# Mutations in a minibinder against a Chloroflexota peptidase A2 domain-containing protein

Target sequence: MTRRFSGRLSRGGLRPHPELDQVGRPMINLVVASGQRRGQVSFMIDTGADFTIVAPRRTRELFGTEIDYGAVLPSRRLPIAGIGPGTVDTIIQRVGLLMTDDDGAVFRLSQTMLFAVPRTGAAGHWRVPSVLGRDVLRRFELRLSYDPPTVSLILND

Starting 91-residue binder: SVPVTPAEFKIHDKVQKTVKKLQKEFKAAGKTLEELLKAVAKIYSEKQAKIAHKAFLNKIAKAPGGSPELIELLRFNQFLNLLNNYIESKK

The target site comprises strand residues S6, R8, N29, V31, R38, Q40, L98, T100, D101, G104 and V106, and loop residues G7, Q36 and D102. The binder meets it mainly through helix 4, helix 3 and the loop between them.

All structures and binding effects here are computed rather than measured. Each mutant is made from, and compared with, the best design so far, called the reference. Residues are the binder's unless assigned to the target.

## 1. Positions 3 and 53

Mutating P to K at position 3 and H to N at position 53 is predicted to destabilize the complex greatly, leaving no reliable pose. Loop residue P3 has no lasting target contact, and H53 in helix 3 only grazes target Q40, so the contacts offer little explanation.

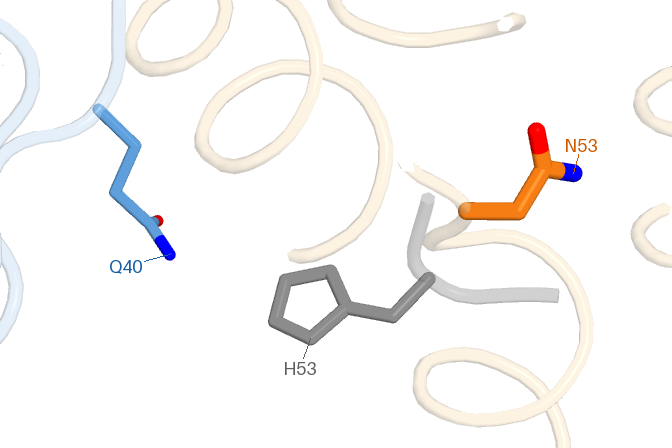
H to N at position 53 near target Q40, overlaid on the reference pose, with the old side chain gray, the new one orange and target residues blue. Only one of the repeated predictions is pictured each time, with dashes for its possible hydrogen bonds; the discussion ignores those that don't recur across predictions.

## 2. Positions 63 and 78

The mutant with A to Y at position 63 and Q to H at position 78 shows sharply reduced predicted binding and cannot be placed reliably. In the reference, the A63 backbone hydrogen-bonds to target R38, and Q78 to the backbone of target T100. Tyrosine may crowd the loop, or histidine may miss glutamine's bond.

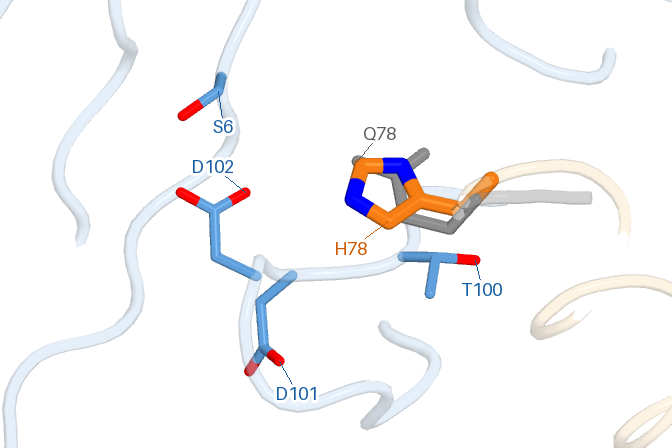
Q to H at position 78, with target S6, T100, D101 and D102.

## 3. Positions 47, 57 and 77

Together, K to E at position 47, L to K at position 57 and N to L at position 77 are predicted to reduce affinity. Position 47 stays off the interface. K57 largely gives up leucine's packing on target Q40, while L77 rests against Q40 but cannot hydrogen-bond as asparagine does. These losses probably outweigh new packing of L33 on target D102.

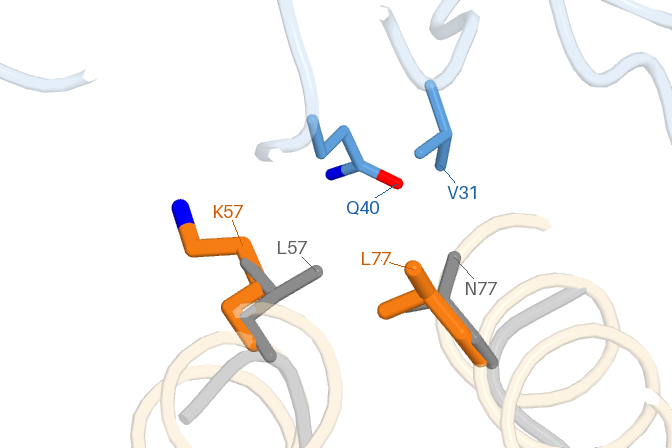
N to L at position 77 and L to K at position 57, with target V31 and Q40.

## 4. Positions 57, 70 and 88

With L to P at position 57, L to A at position 70 and E to R at position 88, computed affinity falls far below the reference, and no dependable pose emerges. Each mutation could contribute. Proline may distort helix 3 beside target Q40, alanine shortens a side chain lying against target R38, and arginine replaces a salt bridge to target R8 with like charges.

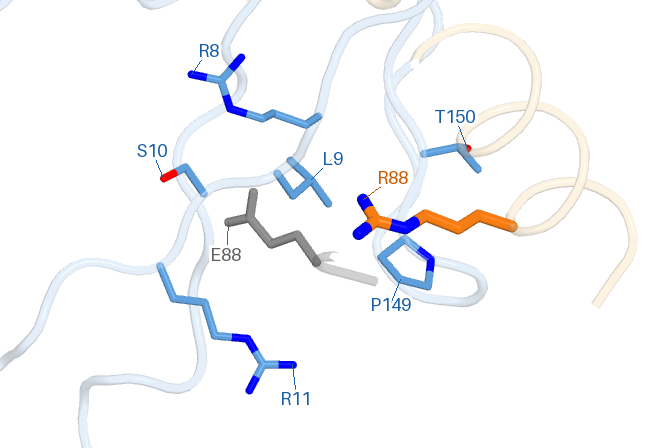
E to R at position 88, overlaid on the reference pose, with target R8 and neighbors including R11 and P149.

## 5. Positions 3, 10 and 76

The binder is altered by P to K at position 3, K to A at position 10 and F to L at position 76. Its predicted grip tightens, and this mutant becomes the reference. None of these positions steadily touches the target, and R75 loses its hydrogen bond to the target G104 backbone, so contacts do not explain the gain. Lysine's tolerance at position 3 here points toward position 53 as the problem in mutant 1.

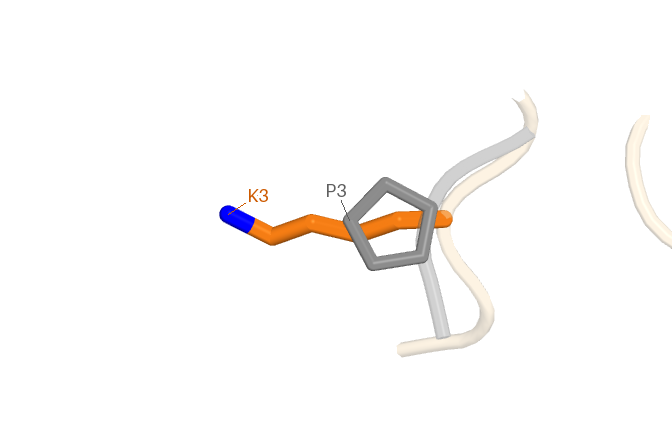
P to K at position 3, with no target residue close enough to draw.

## 6. Positions 33 and 81

Mutating L to Q at position 33 and N to E at position 81 strongly destabilizes the modelled complex. Q33, in helix 2, retains little of leucine's packing on target D102. N81 hydrogen-bonds to both target N29 and Q40, whereas E81 keeps only N29, perhaps because glutamate is longer and cannot donate a hydrogen bond. Q78 also loses its bond to target T100, and N85 its packing on target R8.

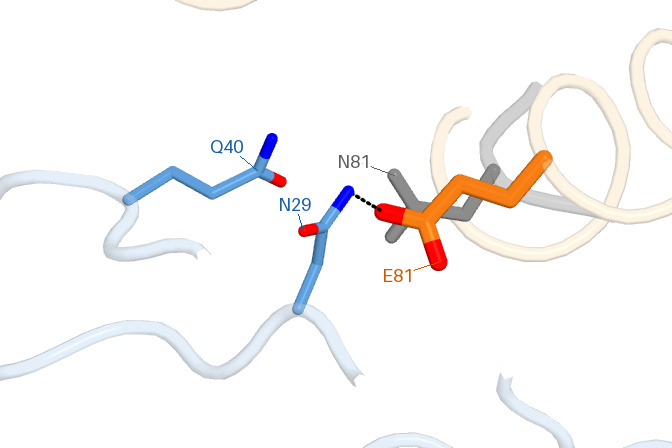
N to E at position 81, with target N29 and Q40.

## 7. Positions 1, 33 and 81

The mutant with S to N at position 1, L to Y at position 33 and N to E at position 81 shows much weaker predicted binding, with no settled pose. S1 merely brushes target E61. As in mutant 6, the contacts of L33 and N81 are both at stake, so their effects cannot be separated.

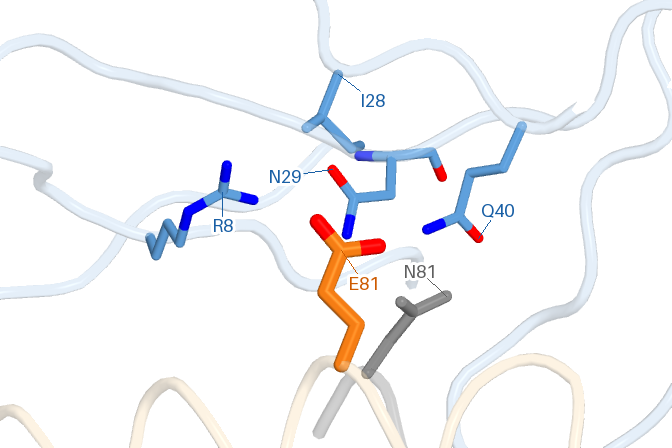
N to E at position 81, overlaid on the reference pose, with target R8, I28, N29 and Q40.

## 8. Positions 16 and 56

The pairing of Q to R at position 16 and F to V at position 56 is predicted to enhance affinity, and both mutations are carried forward. These sites, in helices 1 and 3, have no steady target contact before or after. However, R75 regains its bond to target G104 and Q78 adds one to target D102, suggesting an indirect adjustment of helix 4.

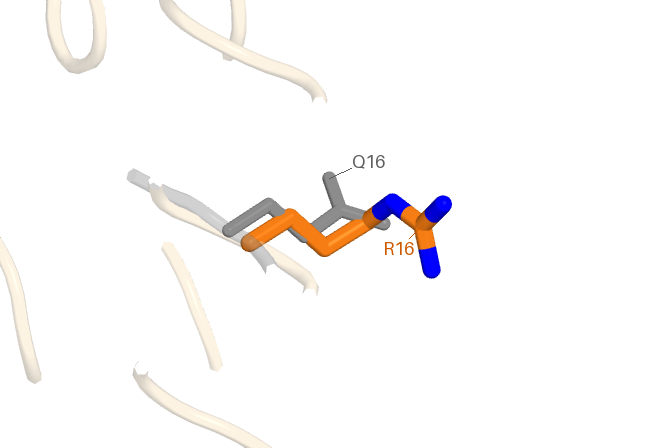
Q to R at position 16, with no target residue close enough to draw.

## 9. Positions 71, 78 and 82

With I to S at position 71, Q to Y at position 78 and L to K at position 82, computed affinity declines from the reference. S71 loses contact with target V106, and K82 leaves target D102 to graze target S6 and G7. Y78 packs against target T100 and D102 and still bonds to D102, but not to the T100 backbone. R75 and N85 also lose their bonds to the target backbone, so the cost may be spread along helix 4.

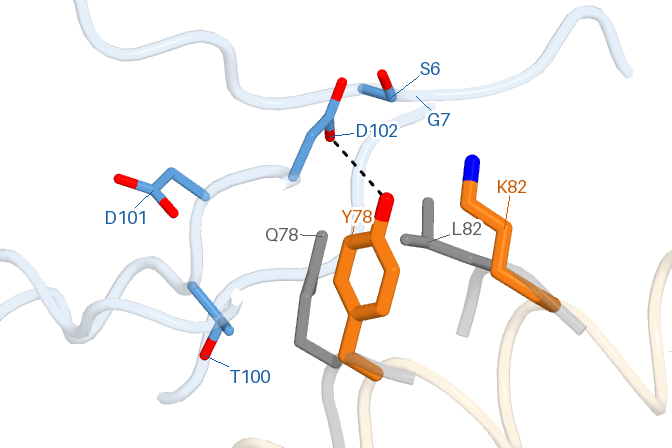
Q to Y at position 78 and L to K at position 82, with target S6, G7, T100, D101 and D102.

## 10. Positions 3, 32 and 34

The binder receives K to P at position 3, T to S at position 32 and E to K at position 34. Its predicted grip stays about the same, and the reference is retained. All three sites remain without stable target contacts, and position 3 appears to accept either residue.

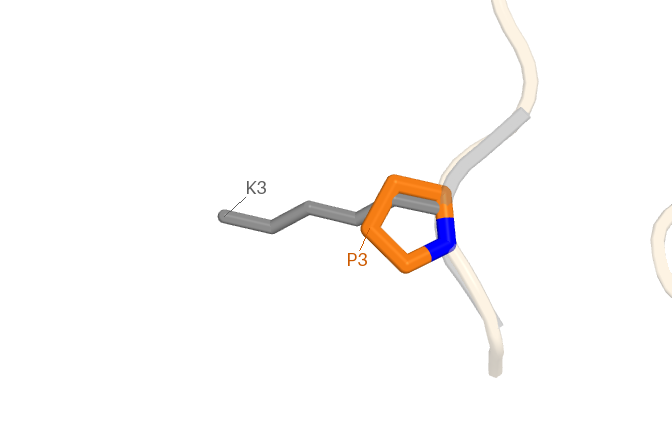
K to P at position 3, with no target residue close enough to draw.

## 11. Positions 61, 65 and 85

Mutating A to I at position 61, G to Y at position 65 and N to T at position 85 is predicted to destabilize the complex. The larger I61 and Y65 still only skim the target around R38. T85 keeps the packing on target R8 but loses asparagine's bond to the target G7 backbone, possibly through shorter reach. Q78 again loses its bond to target T100.

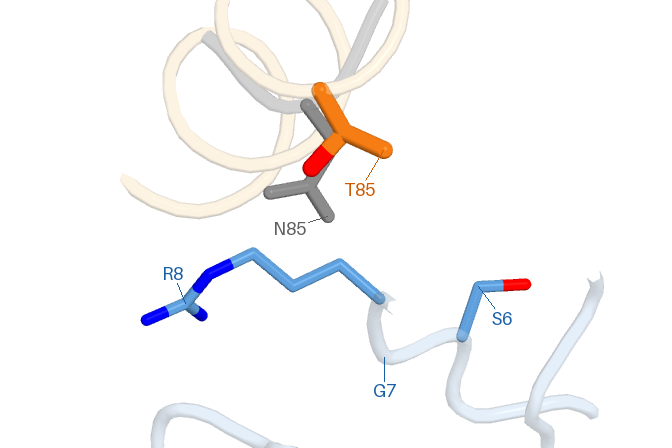
N to T at position 85, with target S6, G7 and R8.

## 12. Positions 60 and 71

The mutant with I to M at position 60 and I to E at position 71 shows essentially unchanged predicted binding and is not adopted. M60 preserves the backbone bond to target R38 while its packing shifts from R38 to target V31. E71 scarcely reaches target V106, and R75 loses its bond to target G104. Either these losses matter little or methionine offsets them.

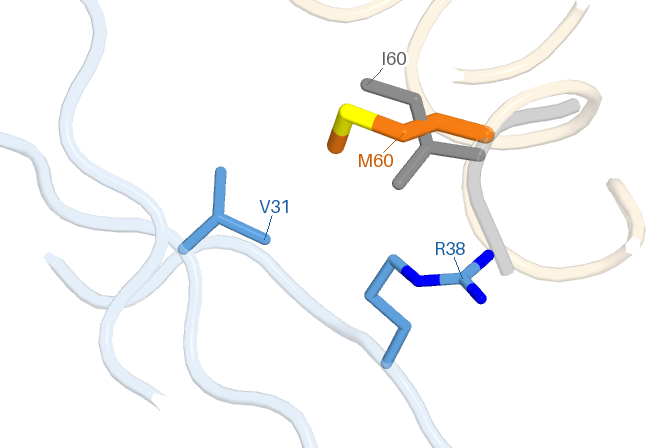
I to M at position 60, with target V31 and R38.

## 13. Positions 70, 74 and 77

Together, L to D at position 70, L to N at position 74 and N to H at position 77 are predicted to reduce affinity severely, and the pose becomes uncertain. L74 covers hydrophobic target V31, L98 and V106, a poor setting for polar asparagine. The packing of L70 on target R38 and the bond from N77 to target Q40 may also suffer.

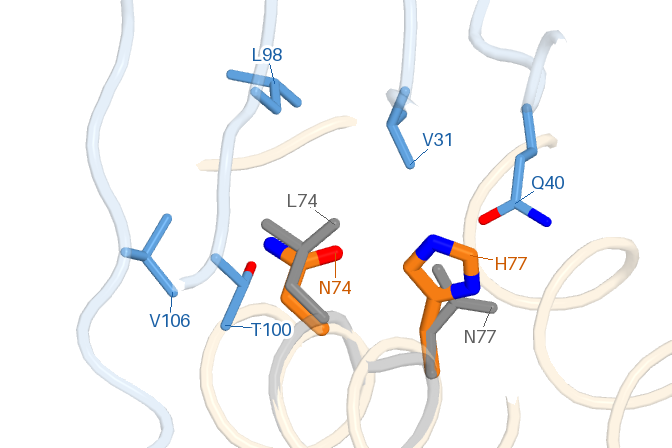
L to N at position 74 and N to H at position 77, overlaid on the reference pose, with target V31, Q40, L98, T100 and V106.

## 14. Positions 60, 64 and 77

With I to Q at position 60, P to Y at position 64 and N to L at position 77, computed affinity drops steeply and no trustworthy pose remains. Leucine cannot hydrogen-bond to target Q40, but mutant 3 holds a pose with it. Polar Q60 or the loss of the loop-stiffening P64, both beside target R38, may therefore add to the damage.

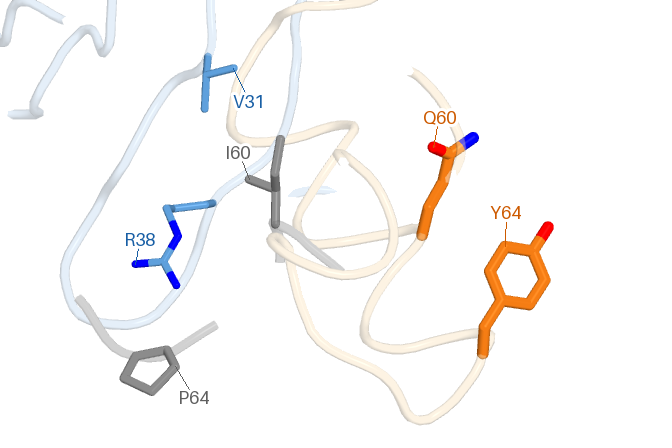
P to Y at position 64 and I to Q at position 60, overlaid on the reference pose, with target V31 and R38.

## 15. Positions 53 and 61

The binder is altered by H to Y at position 53 and A to H at position 61, and its predicted grip loosens. Both previously marginal positions gain hydrogen bonds, Y53 to target N29 and Q40 and H61 to the target R38 backbone. Q78 also gains packing on target D101. However, N81 stops packing on target N29 and N85 loses its bond to target G7, so the new contacts may displace more useful ones.

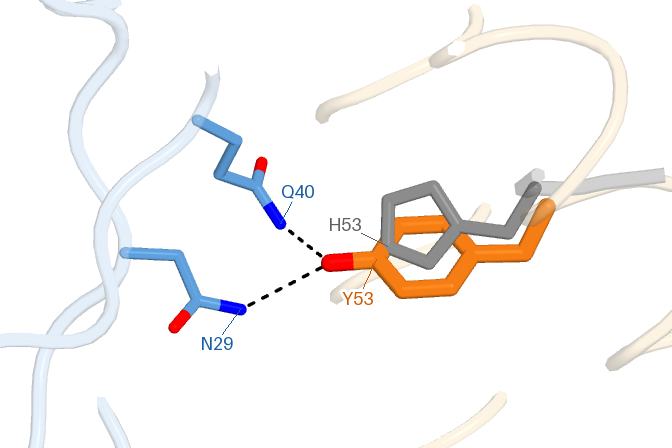
H to Y at position 53, with target N29 and Q40.

## Final design and target preferences

Mutant 8 is the best overall, with far better predicted binding than the start. It carries K3, A10, R16, V56 and L76, none in steady contact with the target.

Final sequence: SVKVTPAEFAIHDKVRKTVKKLQKEFKAAGKTLEELLKAVAKIYSEKQAKIAHKAVLNKIAKAPGGSPELIELLRLNQFLNLLNNYIESKK

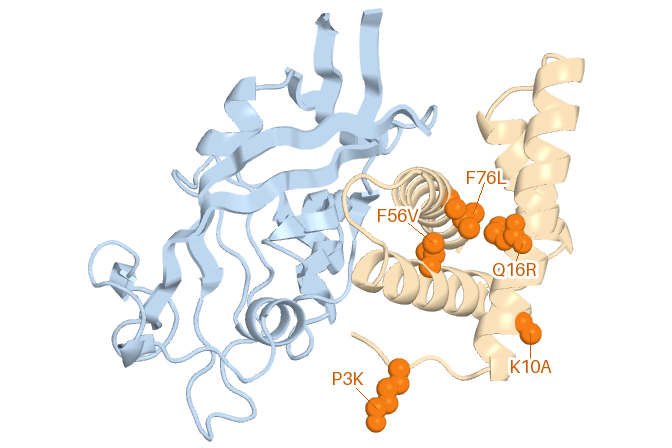
The final complex, with the target pale blue, the binder pale orange and side chains differing from the start as orange spheres.

Because mutations are always combined, preferences at single positions are inferences. The predictions favor a nonpolar L74 on target V31, L98 and V106, with L57 against target Q40 and L70 against target R38. Position 60 suits isoleucine or methionine, and its backbone joins that of A63 in bonding to target R38. L33 and L82 pack on target D102, while position 71 appears more permissive.

Along helix 4, the predictions favor neutral amides: N77 for target Q40, N81 for target N29 and Q40, Q78 for target T100 and D102, and N85 for the target G7 backbone. They disfavor replacing these amides, making the packing leucines polar, putting proline in helix 3, or adding bulk around positions 61 to 65, even when new hydrogen bonds result.